# Reshaping a minibinder for a SiaC family domain, swap by swap

A tyrosine sits beside a phenylalanine in a loop of the target, just ahead of a helix that begins with threonine and serine. The target is a SiaC family regulatory phosphoprotein domain-containing protein from Crocinitomicaceae, and the sequence shown may be only one domain of it.

Target sequence: MNEFKTDGTPKTPSISGEVENGQISIKGICIPEDARNFFLPFRDWLLEFTEYTSNKINVEVDLEYFNTSTSNILLDVFKHLHRTAQSKEVSITWVYEEDDVDMKEVGEDYQIMVGDIIELKSKSILN

The starting design, a 65-residue minibinder with two helices, had no reliably modelled position on the target.

Starting sequence: SAEERRALAKELLREFRSYQLAAMRRLAQAMAESRDPDRARELEEGFFRYFEPQEKEIIELYDEQ

Predicted complex (target, then binder):
Amino acid sequence: MNEFKTDGTPKTPSISGEVENGQISIKGICIPEDARNFFLPFRDWLLEFTEYTSNKINVEVDLEYFNTSTSNILLDVFKHLHRTAQSKEVSITWVYEEDDVDMKEVGEDYQIMVGDIIELKSKSILN
Amino acid sequence: SAEERRALAKELLREFRSYQLAAMRRLAQAMAESRDPDRARELEEGFFRYFEPQEKEIIELYDEQ
């Protein structure tokens, strides 16, 4: 199956999915006017990839901000990954800037809702 | 400049998130105390209907020239 890639814009994240190594990345700012439509190609790709792959699946979410409608879509993605984790090795890394207490708390809320497949990781502004 | 407006809009969005997060925790407590899944869904949907328009107004500042 093909790789997934979309380039970032000022309002939408870059998204990549590497099939051979199972590395998936969502990075940037995510404030699309129609979040469901923006994410539909990625959700379709992810559904196929999680059925296709025999590799570990590693998802990194590194968002500076995401709008309220995106939060529902991320929850659906994480629920799918949690179901996938019953038969495959899956990890999710929630990245937050070390001074962004609210983004850390959002990650903690996702951990409560979906489980310990989500790990929190702070990043320094200096790196 | 566009960069200055985006920086201001990002600051406003972070403050909005902080405000929204406190309300979300209160909502989560109310939903957990409810024994009716349909009522819990209604509370969640009402939360998003209330906050989404306010967030969109701030995002419009992000787009303005």
């Amino acid at each position: 199956m093909n790789e997934f890639k979309t380039d970032g814009t000022p309002k939408t994240p870059s998204i990549s999915g590497e099939v051979e190594n199972g590395q998936i990345s969502i990075k940037g700012i995510c404030i699309p006017e129609d979040a469901r439509n923006f994410f539909l190609p990625f959700r379709d790709w992810l559904l196929e990839f999680t059925e296709y792959t025999s590799n570990k699946i590693n998802v990194e979410v590194d968002l500076e901000y995401f709008n309220t409608s995106t939060s529902n879509i991320l929850l659906d993605v994480f629920k799918h990954l949690h179901r996938t984790a019953q038969s495959k090795e899956v990890s999710i890394t929630w990245v937050y800037e070390e001074d962004d207490v609210d983004m850390k708390e959002v990650g903690e809320d996702y951990q409560i809702m979906v489980g310990d497949i989500i790990e929190l990781k702070s990043k320094s502004i200096l790196n | 400049s566009a960069e200055e407006r985006r920086a201001l809009a990002k600051e406003l969005l972070r403050e909005f998130r902080s405000y929204q997060l406190a309300a979300m925790r209160r909502l989560a407590q109310a939903m957990a105390e409810s024994r009716d899944p349909d009522r819990a869904r209604e509370l969640e949907e009402g939360f998003f209907r209330y906050f989404e328009p306010q967030e969109k107004e701030i995002i419009e500042l992000y787009d303005e020239q």

Every structure and outcome here was computed, and none was measured. Each round made swaps in the parent, meaning the best binder up to that point.

## Round 1: Gln20Leu

Gln20Leu was predicted to lower binding. The swap replaced a polar amide on the first helix with a hydrocarbon. Neither version could be placed reliably, so contacts offered no explanation, and the parent stayed.

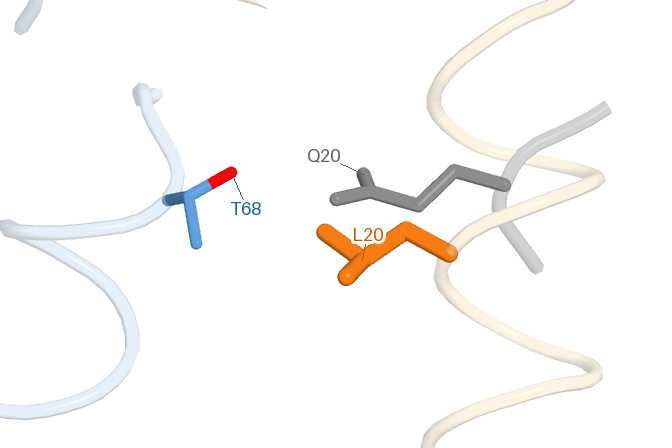
Gln20Leu near target Thr68, with the old side chain in gray, the new one in orange and target residues in blue. These views use one predicted model apiece and draw its polar contacts as dashes; the text goes by what most predictions agree on, which may be fewer bonds.

## Round 2: Glu55Ile

With Glu55Ile, the modelled complex seemed more loosely bound. This second-helix position lost its charge and its side-chain hydrogen-bonding ability. The binder's placement remained uncertain, and the swap was dropped.

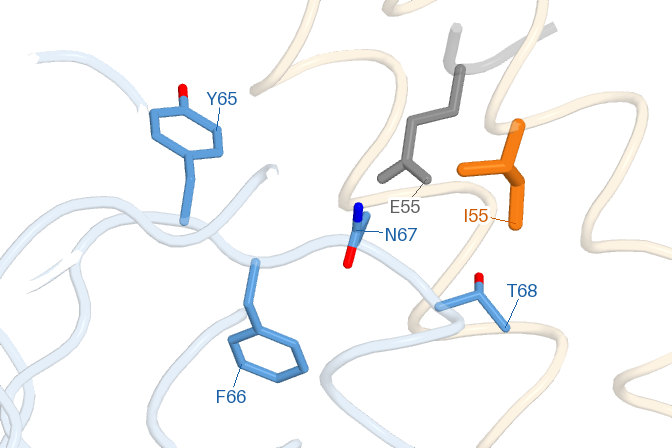
Glu55Ile beside target Tyr65, Phe66, Asn67 and Thr68.

## Round 3: Glu52Arg and Glu55Asp

Following Glu52Arg and Glu55Asp, the binder was predicted to bind more weakly. One swap reversed a charge on the second helix, and the other shortened an acid. Their effects could not be separated, and neither was kept.

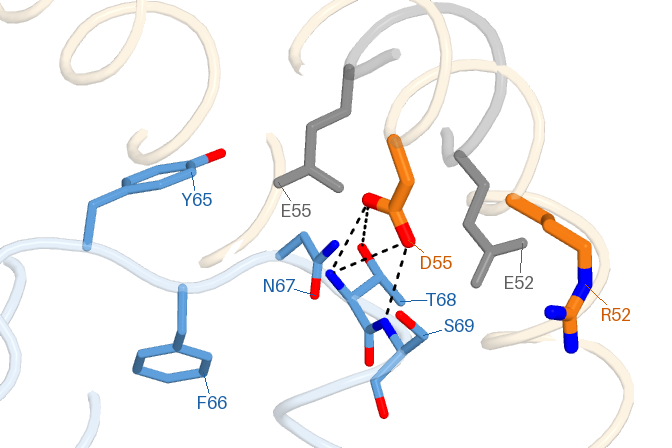
Glu52Arg and Glu55Asp near target residues Tyr65 through Ser69.

## Round 4: Glu55Gln

Predicted binding by the Glu55Gln variant trailed that of the parent. Glutamine keeps roughly the shape of glutamate without its charge, which hinted that the charge mattered, although no dependable model showed why. Glu55 stayed.

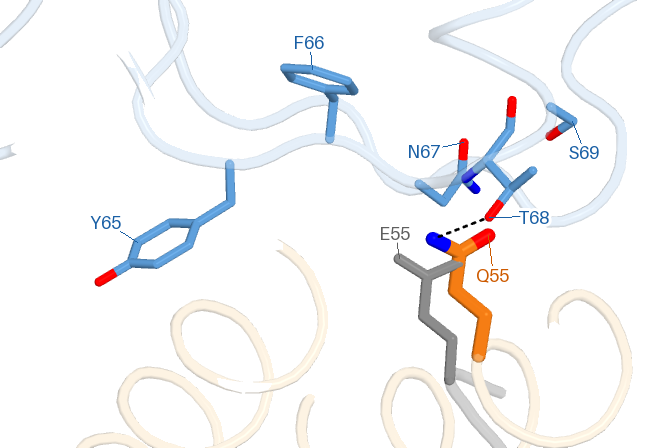
Glu55Gln near target residues Tyr65 through Ser69.

## Round 5: Ser18Pro and Ile59Val

Applied together, Ser18Pro and Ile59Val were predicted to be detrimental to binding. Proline may have disturbed the first helix, while valine trimmed a side chain on the second. The complex remained ill defined, and both were discarded.

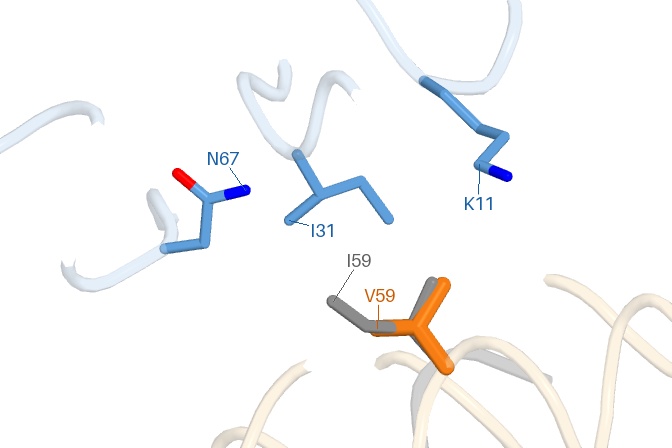
Ile59Val near target Lys11, Ile31 and Asn67.

## Round 6: Glu52Ser

The Glu52Ser mutant looked like a step backward in the predictions. Serine gave up both reach and charge, but there were still no trustworthy contacts to compare. Glu52 stayed.

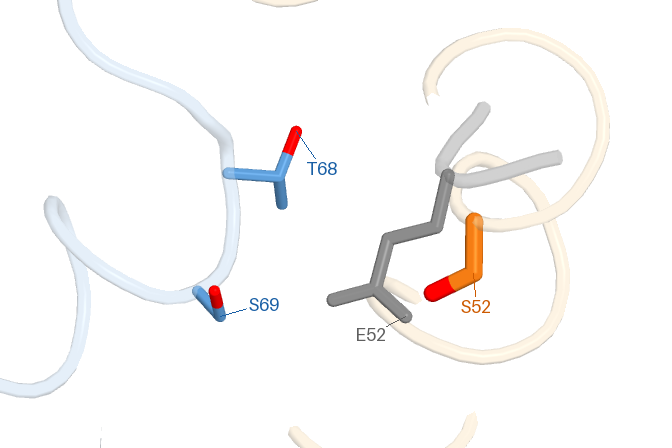
Glu52Ser beside target Thr68 and Ser69.

## Round 7: Glu60Lys

For Glu60Lys, predicted binding went up. The binder could now be placed on the target, yet Lys60, on the second helix, made no consistent contact with it. The gain may have been indirect, perhaps from easing the negative charge in an acidic stretch of the binder. This variant became the parent.

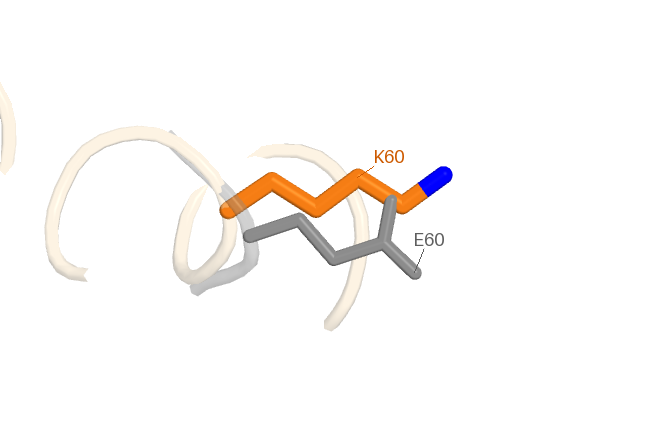
Glu60Lys, with no target residue close enough to be drawn.

## Round 8: Ile59Val

With Ile59Val alone, the modelled complex seemed less tightly bound. The binder's Ile59 had rested against target Ile31, and with valine the placement became uncertain again. Losing a methyl group may have loosened that hydrophobic contact in this parent. The swap was not kept.

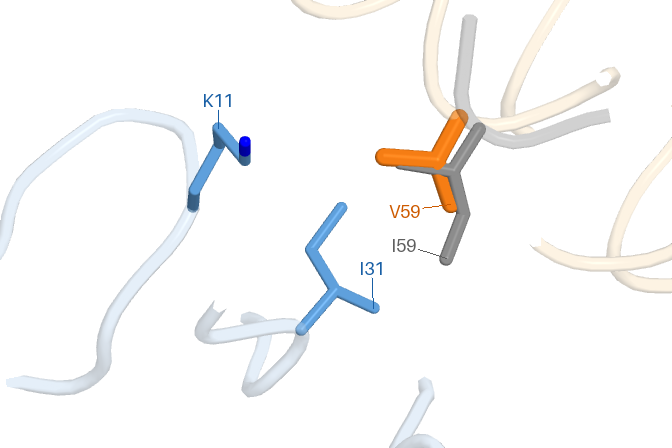
Ile59Val near target Lys11 and Ile31.

## Round 9: Gln20Tyr

Following Gln20Tyr, the binder was expected to bind more strongly. Glutamine had only grazed target Tyr65 and Thr68. Tyrosine lay against Thr68 and hydrogen-bonded to target Ser71, so a ring with a polar tip seemed to suit this hydroxyl-rich patch.

Further along the first helix, binder Met24 gained packing against target Asp109 and Tyr110, and binder Arg25 formed a salt bridge with target Glu108. Near the helix's start, binder Arg6 left target Pro10, and binder Lys10 left target Ile29 and Glu64. Tyr20 was carried forward.

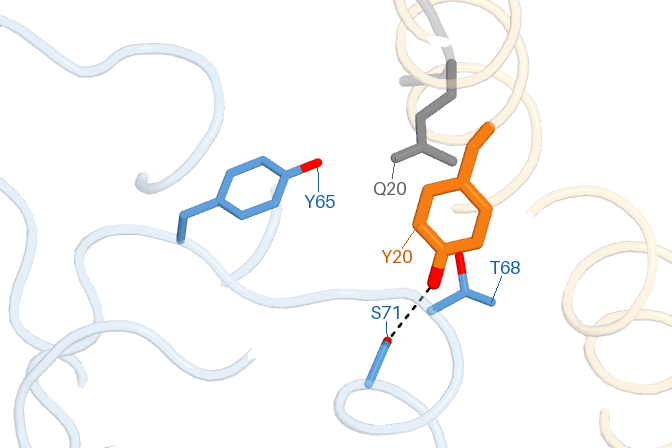
Gln20Tyr among target Tyr65, Thr68 and Ser71.

## Round 10: Met24Ser and Glu55Gln

Predicted binding by the variant with Met24Ser and Glu55Gln fell far behind the parent's. Met24 had covered target Val106, Asp109 and Tyr110, a span serine is too short to match. Glu55 had nestled against target Asn67 and Thr68, hydrogen-bonding to the threonine's side chain and backbone. Carboxylates suit the start of a helix, where backbone NH groups lack partners, which could explain why every replacement of Glu55 fared poorly. The variant had no reliable placement, either swap could have contributed, and both were dropped.

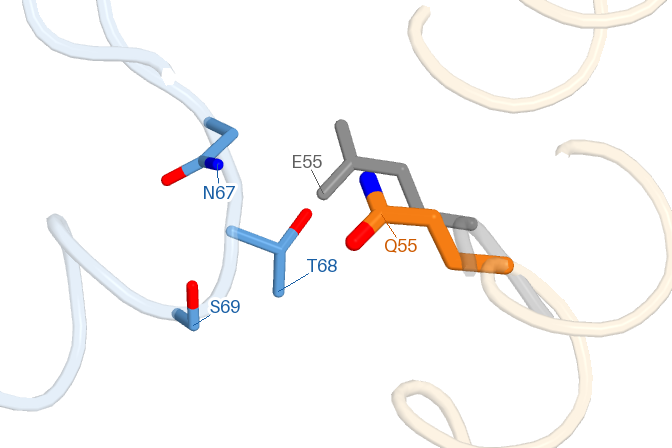
Glu55Gln near target Asn67, Thr68 and Ser69, with the variant laid onto the earlier design's pose.

## Round 11: Leu21Val

Applied to this parent, Leu21Val was predicted to harm binding. Leucine, on the first helix, had leaned on target Asp102. Valine also touched target Glu105 and Val106, and binder Glu55 gained a hydrogen bond to target Tyr65. These added contacts did not explain the loss, though valine's lower preference for helices might. Leu21 stayed.

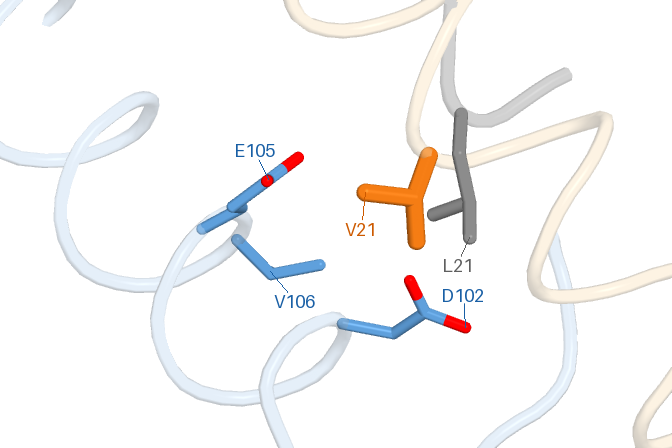
Leu21Val facing target Asp102, Glu105 and Val106.

## Round 12: Tyr20Leu and Glu52Asp

The mutant with Tyr20Leu and Glu52Asp looked like a large step backward by prediction. Leucine could not reproduce Tyr20's hydrogen bond to target Ser71. Glu52 had lain across target Thr68 and Ser69 and hydrogen-bonded to target Asn72, a reach that aspartate may lack. The model no longer settled convincingly, and the pair was rejected without either swap being singled out.

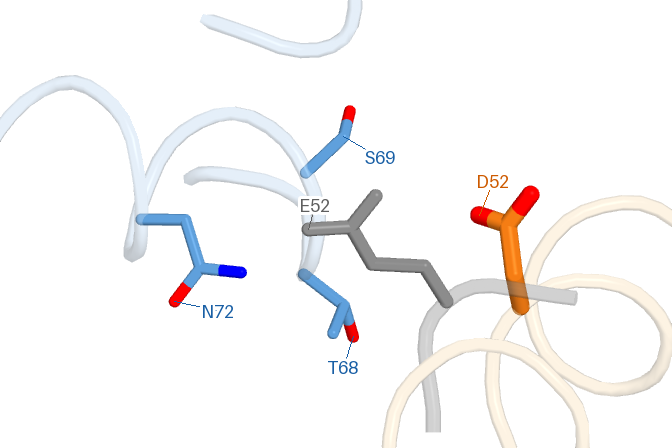
Glu52Asp near target Thr68, Ser69 and Asn72.

## Round 13: Arg17Ala and Glu44Asp

For Arg17Ala with Glu44Asp, computed binding went down sharply. Alanine removed the long first-helix side chain that had rested on target Tyr65. Aspartate shortened Glu44, on the second helix, which had touched target Leu75 and paired with target Lys79 while sitting near the like charge of target Asp76. The placement became unreliable, and either change could have been responsible. The parent stayed.

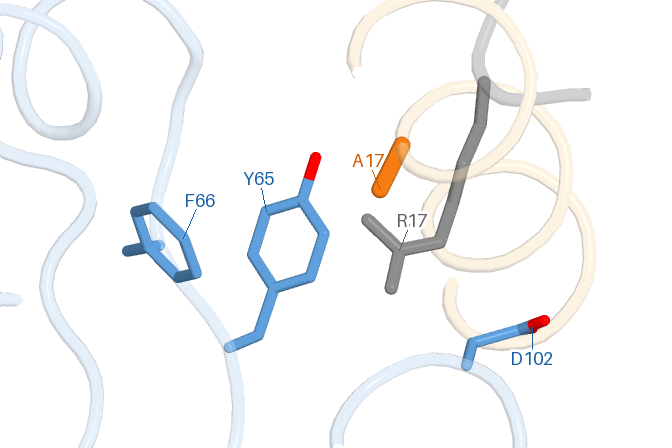
Arg17Ala near target Tyr65, Phe66 and Asp102.

## Round 14: Glu52Asn

With Glu52Asn, the predicted complex seemed more loosely bound. Glutamate's contacts with target Thr68, Ser69 and Asn72 gave way to an uncertain model. Since serine and asparagine had each fared worse alone, this position probably needed glutamate's length, its charge or both. Glu52 was retained.

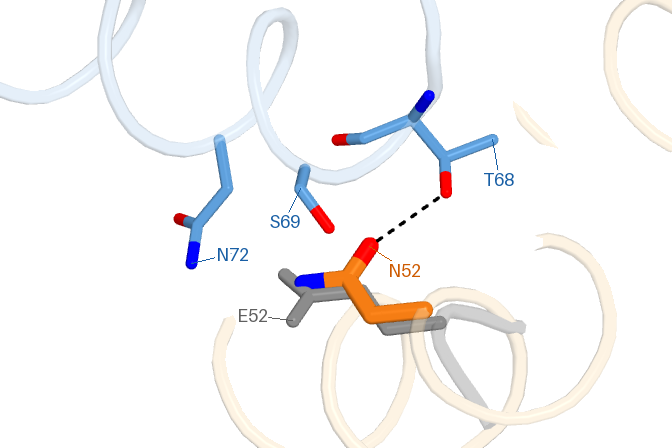
Glu52Asn beside target Thr68, Ser69 and Asn72.

## Round 15: Glu44Gln

Following Glu44Gln, the binder was predicted to bind much more strongly. Glutamate had made a salt bridge with target Lys79 at the price of lying near target Asp76. Glutamine kept the packing on target Leu75 and hydrogen-bonded to target Asn72, Asp76 and Lys79. An amide both donates and accepts hydrogen bonds, so it likely satisfied these oppositely charged neighbours without repelling either.

Elsewhere, binder Arg25 gained contact with target Ile112, and binder Glu52 lost its hydrogen bond to Asn72. Gln44 was carried forward.

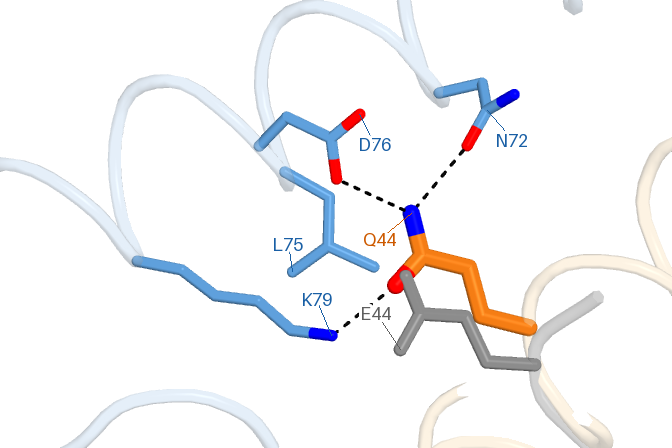
Glu44Gln among target Asn72, Leu75, Asp76 and Lys79.

## Round 16: Leu21His

Predicted binding by the Leu21His variant lagged far behind the parent's. Histidine touched target Val106 instead of Asp102, and binder Arg25 lost its contact with target Ile112. Together with the valine result, this suggested that leucine's particular shape helped seat the first helix. The swap was dropped.

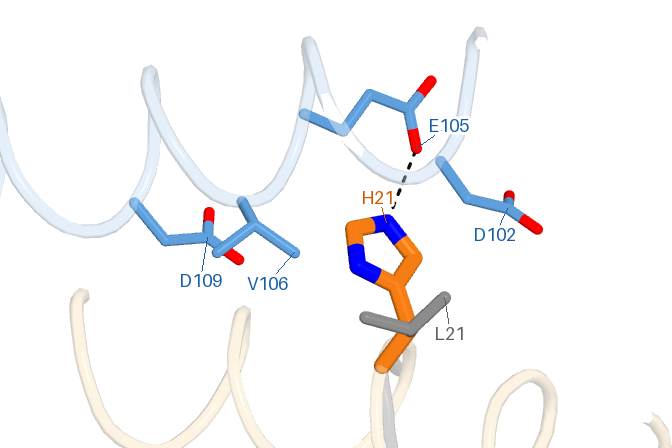
Leu21His facing target Asp102, Glu105, Val106 and Asp109.

## Round 17: Tyr20Leu

Applied alone, Tyr20Leu was predicted to be highly detrimental to binding. Tyrosine's packing on target Thr68 and hydrogen bond to target Ser71 were replaced by a model too uncertain to read. Hydrophobic bulk alone was apparently not enough, leaving the ring, the hydroxyl or both as the likely requirement. Tyr20 stayed.

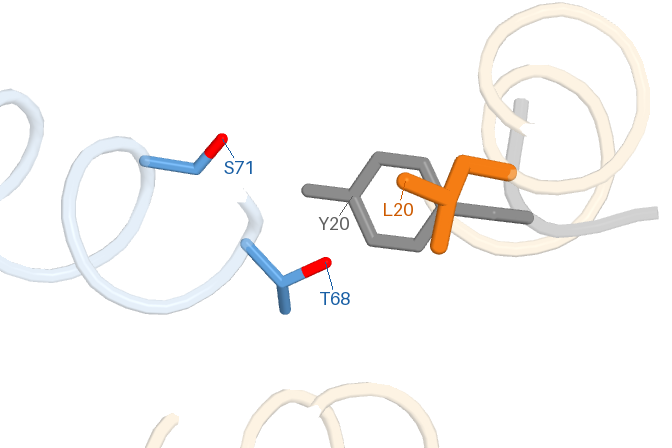
Tyr20Leu beside target Thr68 and Ser71.

## Round 18: Ile59Val and Asp63Asn

The mutant with Ile59Val and Asp63Asn looked like an improvement in predicted binding. Neither position, late in the second helix, had touched the target consistently in the parent. Val59 now packed against target Ile31, Glu33 and Asn67. Asn63 rested on target Lys11 and Glu33, hydrogen-bonding through its own backbone to Lys11 and also to the backbone of Ile31. Removing an acid may have eased the approach to Glu33, but Asn63 was never tested alone, and valine alone had hurt an earlier parent.

Binder Arg6 returned to target Pro10, binder Lys10 formed a salt bridge with target Glu64, and binder Leu13 met target Ile31. Binder Tyr20 lost its packing on Thr68 and its bond to Ser71, though it was hydrogen-bonded to Thr68, and binder Met24 left target Tyr110. Both swaps were kept.

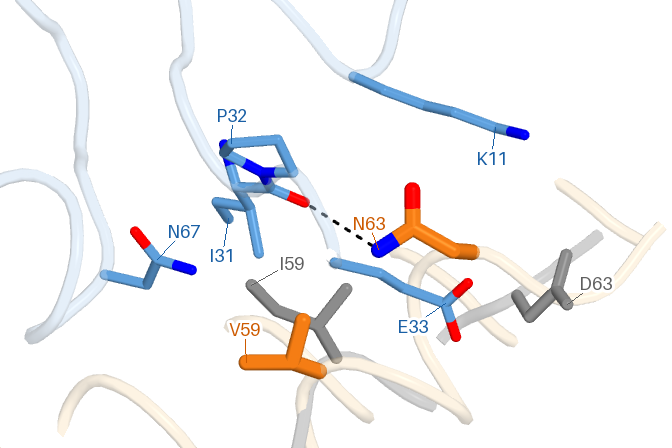
Ile59Val and Asp63Asn near target Lys11, Ile31, Pro32, Glu33 and Asn67, with the old binder laid onto the new pose.

## The final design

The best design carried Gln20Tyr, Glu44Gln, Ile59Val, Glu60Lys and Asp63Asn. Its interface was modelled with confidence, and its predicted binding was far better than the starting design's.

Final sequence: SAEERRALAKELLREFRSYYLAAMRRLAQAMAESRDPDRARELQEGFFRYFEPQEKEIVKLYNEQ

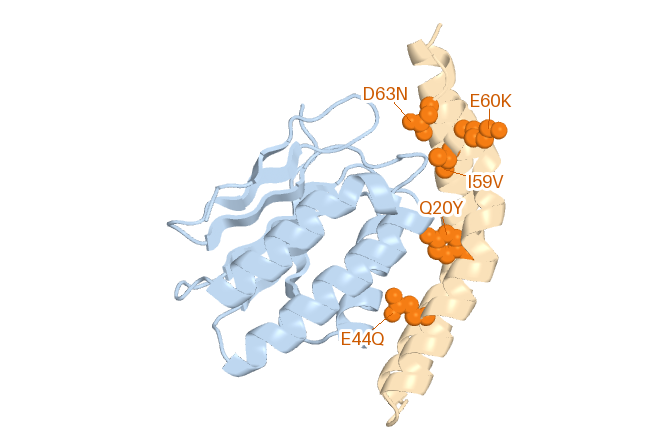
The final complex, with the target in pale blue, the binder in pale orange and side chains that differ from the start as orange spheres.

## What this target wants from a binder

Around target Thr68, the predictions favored a tyrosine at binder position 20 and glutamates at 52 and 55. Between target Asp76 and Lys79, they strongly favored the neutral amide of Gln44 over an acid. They also preferred leucine at 21 against target Asp102 and lysine at 60, away from the interface. Val59 and Asn63 were favored as a pair beside target Ile31 and Glu33.

Other binder residues supported the modelled interface without being tested individually. Leu13, Arg14 and Arg17 lay against target Tyr65, and Phe48 covered target Thr68, Ser71 and Asn72. Met24, Ala28, Met31 and Ala32 lined the target helix from Val106 to Met113, while Arg25 paired with its acids Glu108 and Asp109.

The predictions argued against leucine at 20, valine or histidine at 21, and shortening or neutralizing the glutamates at 52 and 55. They also warned against judging a swap by added contacts alone, since Val21 touched more of the target and was still predicted to bind more weakly.